The target is the 3'-5' exoribonuclease Rv2179c-like domain-containing protein.

Target sequence: MTINTVIIDIETLDTAPTAVILSIGAFAFDRFNLNGTIENIKNSSIEENEGLYHLYYVCNLNEQLVSSKRTISQSTLDWWRRQSSENNKHIFLNHNSQNLEKVLNALLDKMNEWKRLSDNFRFYFRGTDFDPVIIKNAFSEYGLPTPWEYYNVRDVRTYIDALSGDDSGYLDGHKLSFNYIKHNSLHDAMRDAEQMCAAAE

Starting minibinder sequence: DDDDEDETFSFYANKDYNGDEQYVIKKKGSKSIAGLPFEEFKKEFKKLIEESEEFDEDFDEDFDDNIDKFKTPKDLIAFIILN

The predicted pose of the binder on its target:
């Protein structure tokens, strides 16, 4: 039940800092405990926006365009067209999306709750030059602080590579415990958490 | 030689003086197309996808058959991604 780590992952419709944010997923775990992390994953679901160990929101696309000049690129649309239609239907036909400012406030509240659970809490991203840049831009737009101090930000790829001795940013030899939905922000975060814990064993 | 030119586009929206939604299309290396109401934006968007190698003629005809049904950007984007 120790919580010392969160992975935050987003899906977007652009690669610029102003990108429309399609979804935000966050998953809390003990990066030193694979079995505990697997239990946290079992208790997390994209069917609920928030649980004891997760946060998952699909963000309102129309509101972001109109309210805040967030951007959509052709190349990112083309990329999504090439992805699984099941995941695309979940994201793009979603009727329970939330306004971005509300989602960012929910993220802040959840991060404040989780980070009090450990003196050495860390924020992980898969690529520290993409997700946190876009999320920070979004927070700044609404006059909200990021929930992390810059020196507590870490990279999933580097963590896995340093522990495994590989260079792919993935733990390629590890058999995943779940069928994760690719390019779903919560599932991508949970997959990364499993791999980080397994690499450390 | 000039293959480093990116012909992709991006877009966003805002509100004009009267509070009405308007849409801006940005093309790399070109002037932005700004201040379009949604109905005109859909037509400009159609021209851009027809110029793109990513969409075939079957998609272009299907898009044109459905363009009047798109009432919001989400409708448009969902159609593009799911078809």
């Amino acid at each position: 039940m120790t919580i010392n780590t969160v992975i935050i992952d987003i899906e977007t419709l652009d690669t610029a800092p102003t990108a429309v944010i399609l979804s935000i997923g966050a998953f809390a775990f003990d990066r030193f405990n694979l079995n505990g992390t697997i239990e946290n994953i079992k208790n997390s679901s994209i069917e609920e926006n928030e649980g004891l160990y997760h946060l998952y929101y699909v963000c309102n696309l129309n509101e972001q365009l109109v309210s805040s000049k967030r951007t959509i690129s052709q190349s990112t649309l083309d990329w999504w067209r090439r992805q699984s239609s099941e995941n695309n239907k979940h994201i793009f036909l979603n009727h329970n999306s939330q306004n971005l400012e509300k989602v960012l406030n929910a993220l802040l509240d959840k991060m404040n709750e989780w980070k009090r659970l450990s003196d050495n809490f860390r924020f992980y991203f898969r690529g520290t030059d993409f997700d946190p840049v876009i999320i920070k831009n979004a927070f700044s737009e609404y006059g909200l602080p990021t929930p992390w101090e810059y020196y507590n930000v870490r990279d999933v790829r580097t963590y896995i590579d340093a522990l495994s001795g590989d260079d792919s940013g993935y733990l390629d030899g590890h058999k995943l415990s779940f069928n994760y939905i690719k390019h779903n922000s919560l599932h991508d975060a949970m997959r990364d958490a499993e791999q980080m814990c397994a690499a450390a064993e | 030689d000039d293959d480093d030119e990116d012909e992709t586009f991006s877009f966003y929206a805002n509100k004009d003086y009267n509070g009405d939604e308007q849409y801006v299309i940005k093309k790399k290396g070109s002037k932005s197309i700004a201040g379009l109401p949604f109905e005109e934006f859909k037509k400009e968007f159609k021209k851009l996808i027809e110029e793109s190698e990513e969409f075939d003629e079957d998609f272009d005809e299907d898009f044109d058959d459905n363009i009047d049904k798109f009432k919001t950007p989400k409708d448009l984007i969902a159609f593009i991604i799911l078809n």

Every structure here is computed, and every verdict on binding is derived from those models rather than measured.

## Variant 1

What does L82->K do in the binder's third helix? It is predicted to be very harmful. The leucine rests against target N88, K89 and L93, whereas lysine finds no lasting partner. The likely cost is trading a hydrophobic contact for a positive charge near the target's own K89. The starting design remains the incumbent, the best so far.

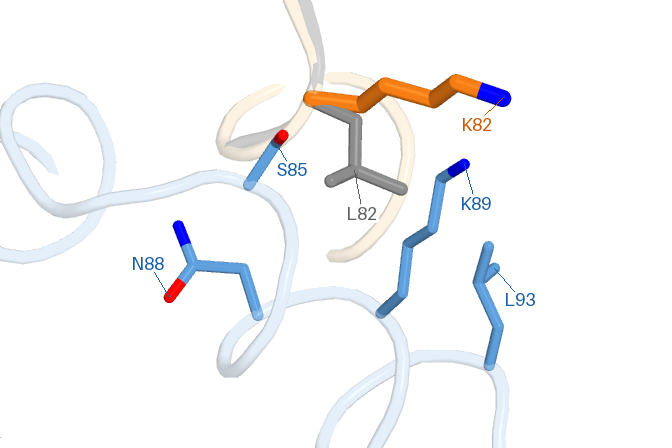
L82->K near target S85, N88, K89 and L93, with the old side chain gray, the new one orange and target residues blue. Only one of the repeated predictions is pictured each time, with dashes for its possible hydrogen bonds; the discussion ignores those that don't recur across predictions.

## Variant 2

How does F11->Y, in the binder's first strand, fare? This replacement is predicted to be very harmful and is dropped. Phenylalanine lies against target L65 and I72 and pairs its backbone with I72. Tyrosine keeps the I72 interactions and hydrogen-bonds to target Q74, but leaves L65. Binder F45 reaches target L77, while binder K15 and S52 lose target V66 and Q74, respectively. A hydroxyl probably fits poorly in this hydrophobic patch.

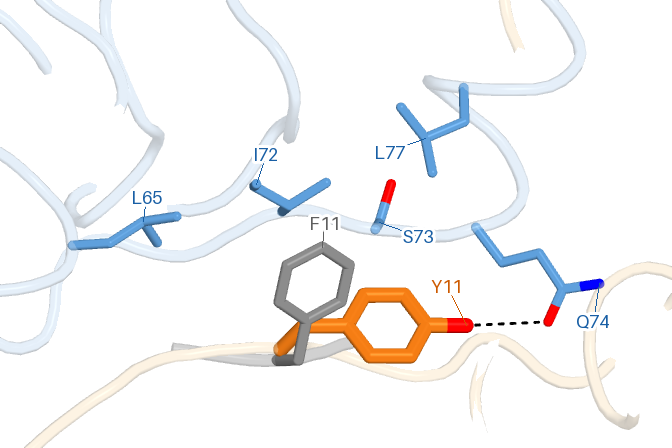
F11->Y with target L65, I72, S73, Q74 and L77.

## Variant 3

What follows from I81->Q in the binder's third helix? The change is predicted to be severely harmful, so the incumbent stands. Isoleucine nestles among target L77, W80, N88 and F92. With glutamine, the binder cannot be placed reliably, so its new contacts are unknown. A polar amide plausibly suits this largely nonpolar pocket badly.

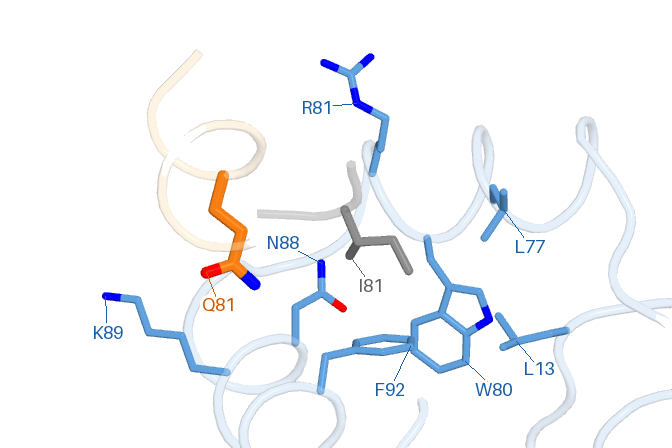
I81->Q, laid onto the incumbent's pose, with target L77, W80, N88, F92 and their neighbors.

## Variant 4

What about P73->M, at the start of that helix? Methionine is predicted to be harmful and is not kept. Proline touches target L65. Methionine keeps that contact, reaches target L61 and, having the backbone NH that proline lacks, hydrogen-bonds to target N62. These gains do not explain the result, though a long, flexible side chain may be awkward here.

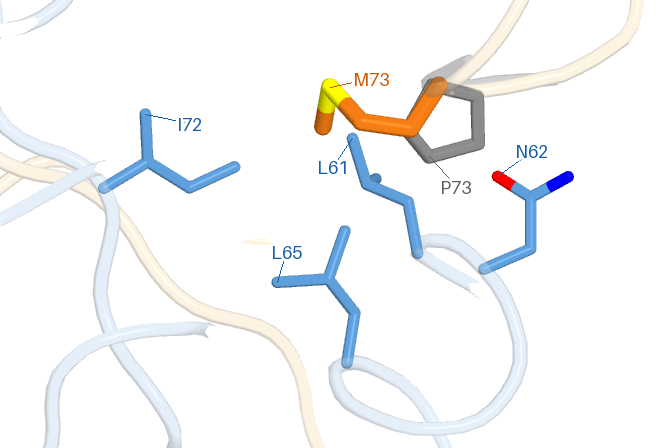
P73->M with target L61, N62, L65 and I72.

## Variant 5

How do K15->S/E21->D, in the binder's first and second strands, work together? The pair is predicted to be harmful and is discarded. Both original residues lean on target V66. Aspartate still does, but serine has no consistent contact. Losing lysine's long carbon chain may matter, although this variant cannot separate the two replacements.

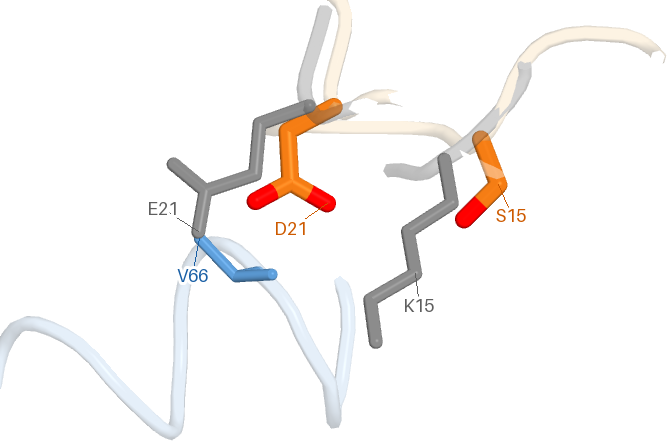
K15->S/E21->D beside target V66.

## Variant 6

What is the effect of F11->L in the first strand? It is predicted to be harmful, leaving the incumbent in place. Leucine holds target L65 but gives up both the packing and the backbone pairing with target I72. Binder S10, Y12 and K15 also lose target S73, T71 and V66, respectively. Hydrophobicity alone seems insufficient, and the ring may help seat the whole strand.

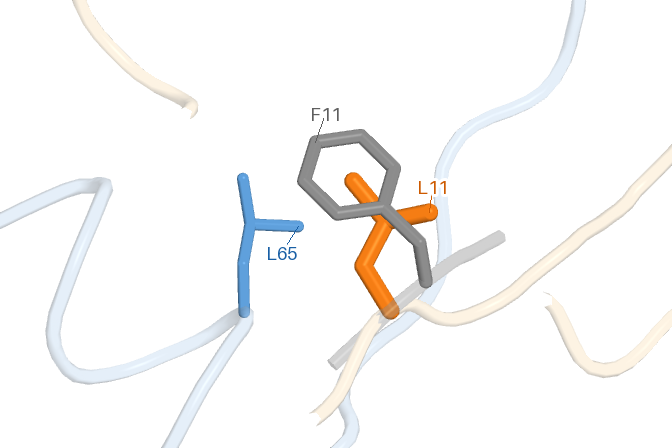
F11->L by target L65, with the old binder laid onto the new pose.

## Variant 7

And F9->L, earlier in the same strand? Leucine here is predicted to be very harmful and goes no further. Like phenylalanine, it touches target Q74 and pairs with its backbone, but a further hydrogen bond from the binder backbone to Q74 disappears. Binder S10 also parts from target S73, and binder K15 from target V66. The aromatic ring may help position the strand, though these small changes hardly account for so large an effect.

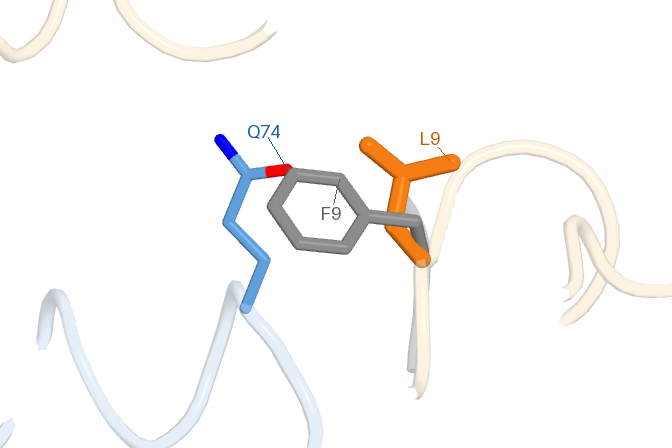
F9->L beside target Q74.

## Variant 8

How does the first strand respond to F11->V? The replacement is predicted to be harmful, and phenylalanine stays. Valine preserves the backbone pairing with target I72, but its side chain engages neither I72 nor L65. Binder F45 and A78 gain target L77 and F92, while binder S10, K15 and S52 lose their partners. Valine favors strands, yet is probably too short to fill this site.

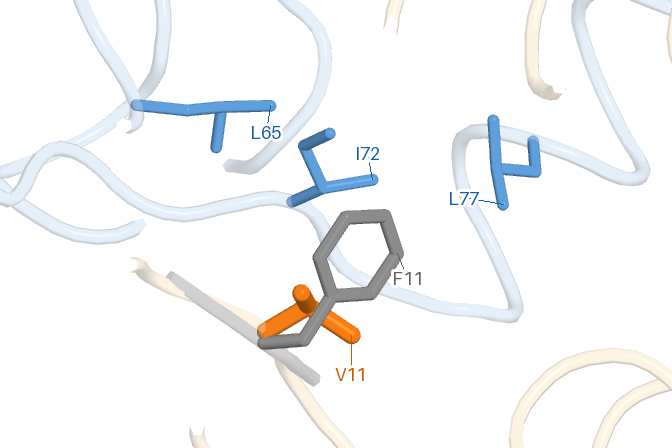
F11->V with target L65, I72 and L77.

## Variant 9

What does E21->D do alone in the second strand? It is predicted to be harmless, with no gain to displace the incumbent. Either acid touches target V66, so the shorter one appears adequate. This points to K15->S as the likely trouble in variant 5, alone or through the combination.

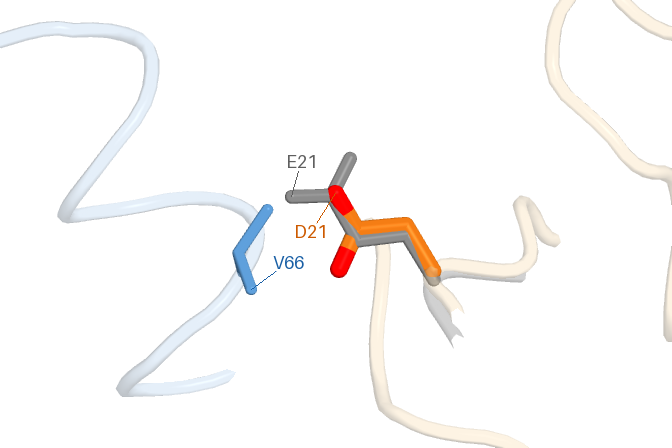
E21->D beside target V66.

## Variant 10

What comes of P73->A in the third helix? Alanine is predicted to be harmless, and the incumbent is unchanged. Proline's contact with target L65 gives way to a backbone hydrogen bond with target N62, perhaps an even trade. Methionine makes that bond too and fares worse, suggesting that this position prefers a compact residue.

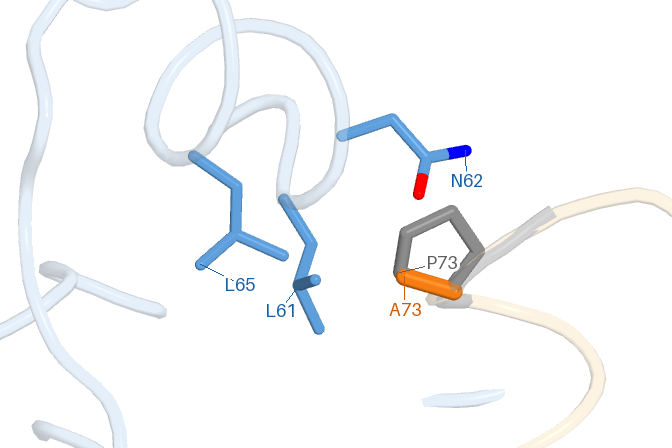
P73->A with target L61, N62 and L65.

## Variant 11

What happens with F11->Y/A13->S, both in the first strand? Together they are predicted to be very harmful and are set aside. Tyrosine touches target L65 and I72 but loses the backbone pairing with I72. Alanine's packing and backbone bond to target L65 vanish, and serine only grazes target V66.

The strand slides: binder F9 now pairs with target I72 instead of Q74, binder E7 takes over Q74, and binder D6 hydrogen-bonds to target S75. This new register appears to be a poor substitute. F11->Y is already very harmful alone, so serine's share is unclear.

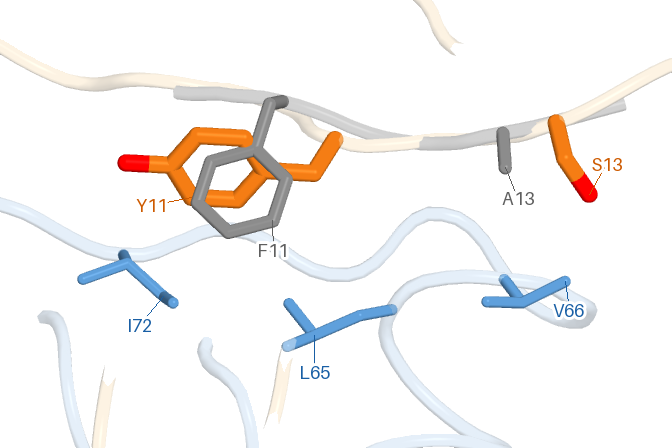
F11->Y/A13->S near target L65, V66 and I72, with the old binder laid onto the new pose.

## Variant 12

How does N14->K/I81->L, spanning the first strand and third helix, compare? The combination is predicted to be harmless but is not adopted. Asparagine only brushes target L65, V66 and K69, and lysine makes no regular contact. Leucine retains target L77, W80 and F92, exchanging N88 for R81. Binder F45 and A78 gain target contacts, while binder S52 and K74 lose hydrogen bonds. The pocket around position 81 seems to accept another aliphatic shape.

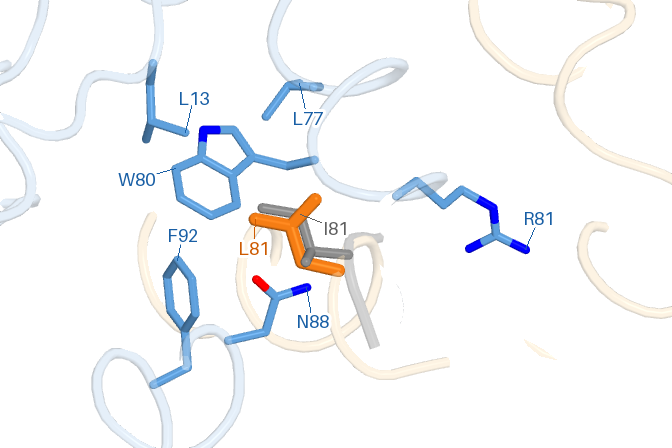
I81->L with target L13, L77, W80, R81, N88 and F92.

## Variant 13

What does F55->Y do in a binder loop? It is predicted to be helpful and becomes the new incumbent. Phenylalanine touches only target R81. Tyrosine keeps that contact and also lies against and hydrogen-bonds to target D78. Its hydroxyl probably suits this charged surface, offering a donor to the carboxylate without sacrificing the ring. Binder F45 gains target L77 and binder S52 loses target Q74, but those shifts also accompany harmful variants.

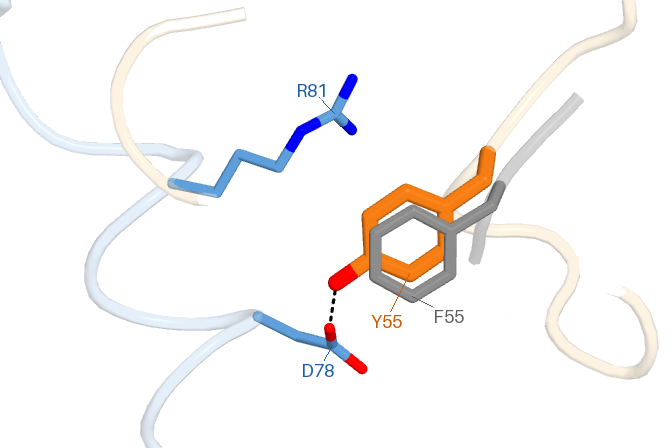
F55->Y with target D78 and R81.

## Variant 14

With Y55 in place, what is the effect of T72->W/I81->L, just before and within the third helix? This pair is predicted to be harmful and is not carried forward. Threonine hydrogen-bonds to target N62, which tryptophan merely skims. Leucine sits among target L77, W80, R81 and F92, with a backbone hydrogen bond to N88. Binder Y55 loses its packing against target D78. Since L81 is tolerated in variant 12, the bulky tryptophan is the likelier cause, though it is never tried alone.

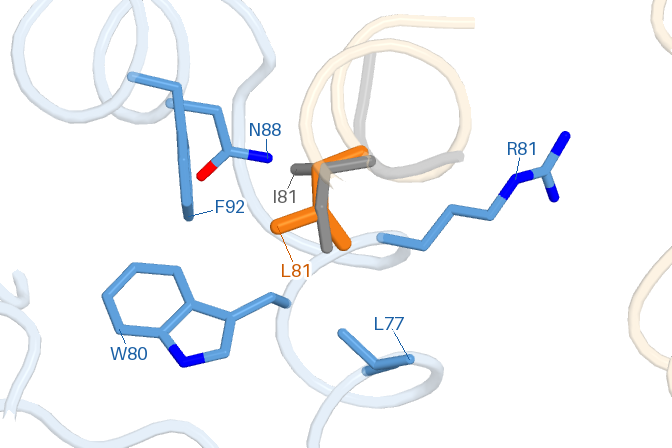
I81->L with target L77, W80, R81, N88 and F92.

## Variant 15

How does N14->E/I80->V, in the first strand and third helix, turn out? The pair is predicted to be helpful, and both replacements join Y55 in the incumbent. Asparagine scarcely reaches target V66 and K69, whereas glutamate lies along K69 and forms a salt bridge with it. Valine keeps isoleucine's backbone hydrogen bond to target R81. Charge pairing is a plausible explanation, consistent with lysine finding no partner at position 14, but neither replacement is isolated.

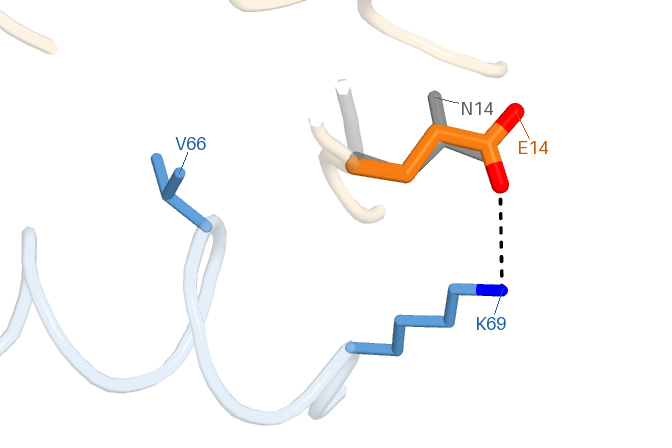
N14->E with target V66 and K69.

## Variant 16

What about S52->I in a binder loop? Isoleucine is predicted to be harmful, so serine is retained. In the incumbent, serine makes only glancing contact with target Q74 and D78. Isoleucine meets target R81, and binder E51 bonds through its backbone to target Q74, but binder F9 loses its hydrogen bonds to Q74. Binder S10 moves from target S73 to T71, and binder T8 takes S73. The added bulk may push the strand out of alignment.

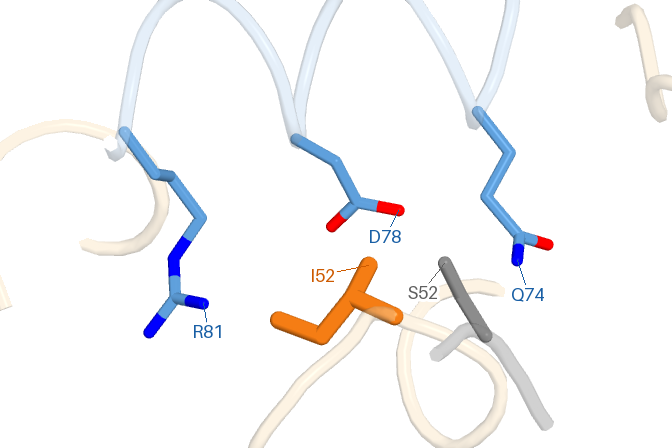
S52->I near target Q74, D78 and R81, with the old binder laid onto the new pose.

## Variant 17

What results from P73->A/I81->V, both in the third helix? They are predicted to be harmless together, and the incumbent stays. Alanine again swaps proline's contact with target L65 for a backbone hydrogen bond to target N62. Valine loses target L77 but keeps W80, N88 and F92, apparently filling enough of the pocket.

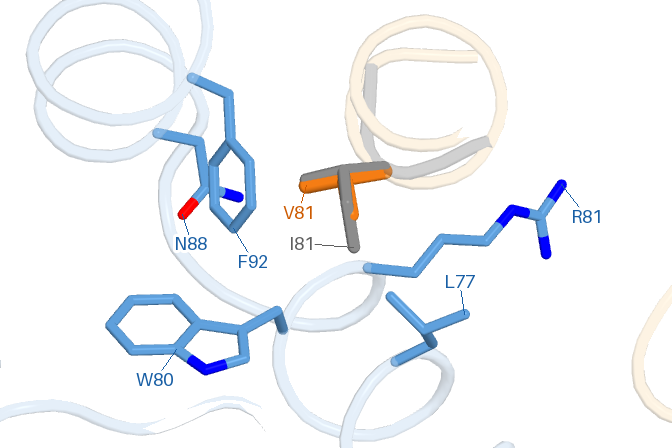
I81->V with target L77, W80, R81, N88 and F92.

## What the target wants

The best design overall is variant 15, carrying N14->E/F55->Y/I80->V. It is predicted to bind better than the start, through a confidently modelled interface.

Final sequence: DDDDEDETFSFYAEKDYNGDEQYVIKKKGSKSIAGLPFEEFKKEFKKLIEESEEYDEDFDEDFDDNIDKFKTPKDLIAFVILN

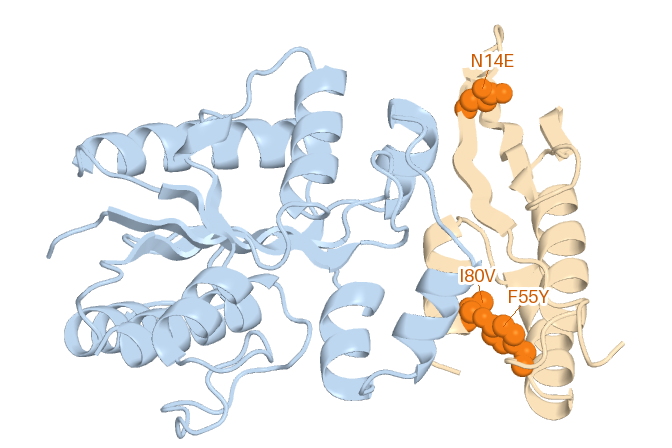
The final complex, with the target pale blue, the binder pale orange and the changed side chains as orange spheres.

The predictions favor a binder strand whose F9, F11 and A13 pair their backbones with target Q74, I72 and L65. Phenylalanine is preferred over every alternative tried at 9 and 11. Binder K15 beside target V66 appears worth keeping, while position 21 accepts either acid.

In the third helix, binder I77, I81 and L82 cover the target surface around L77, W80, F92 and L93. Position 81 favors an aliphatic residue, with leucine and valine tolerated in the combinations tried. Position 73 favors compact proline or alanine, next to binder T72 and its hydrogen bond to target N62.

At the charged edges, the models favor tyrosine at 55 against target D78 and R81 and, less certainly, glutamate at 14 facing target K69. They disfavor polar or charged replacements at 11, 81 and 82, added bulk at 52, 73 and probably 72, and changes that disturb the strand's pairing, even when new contacts appear elsewhere.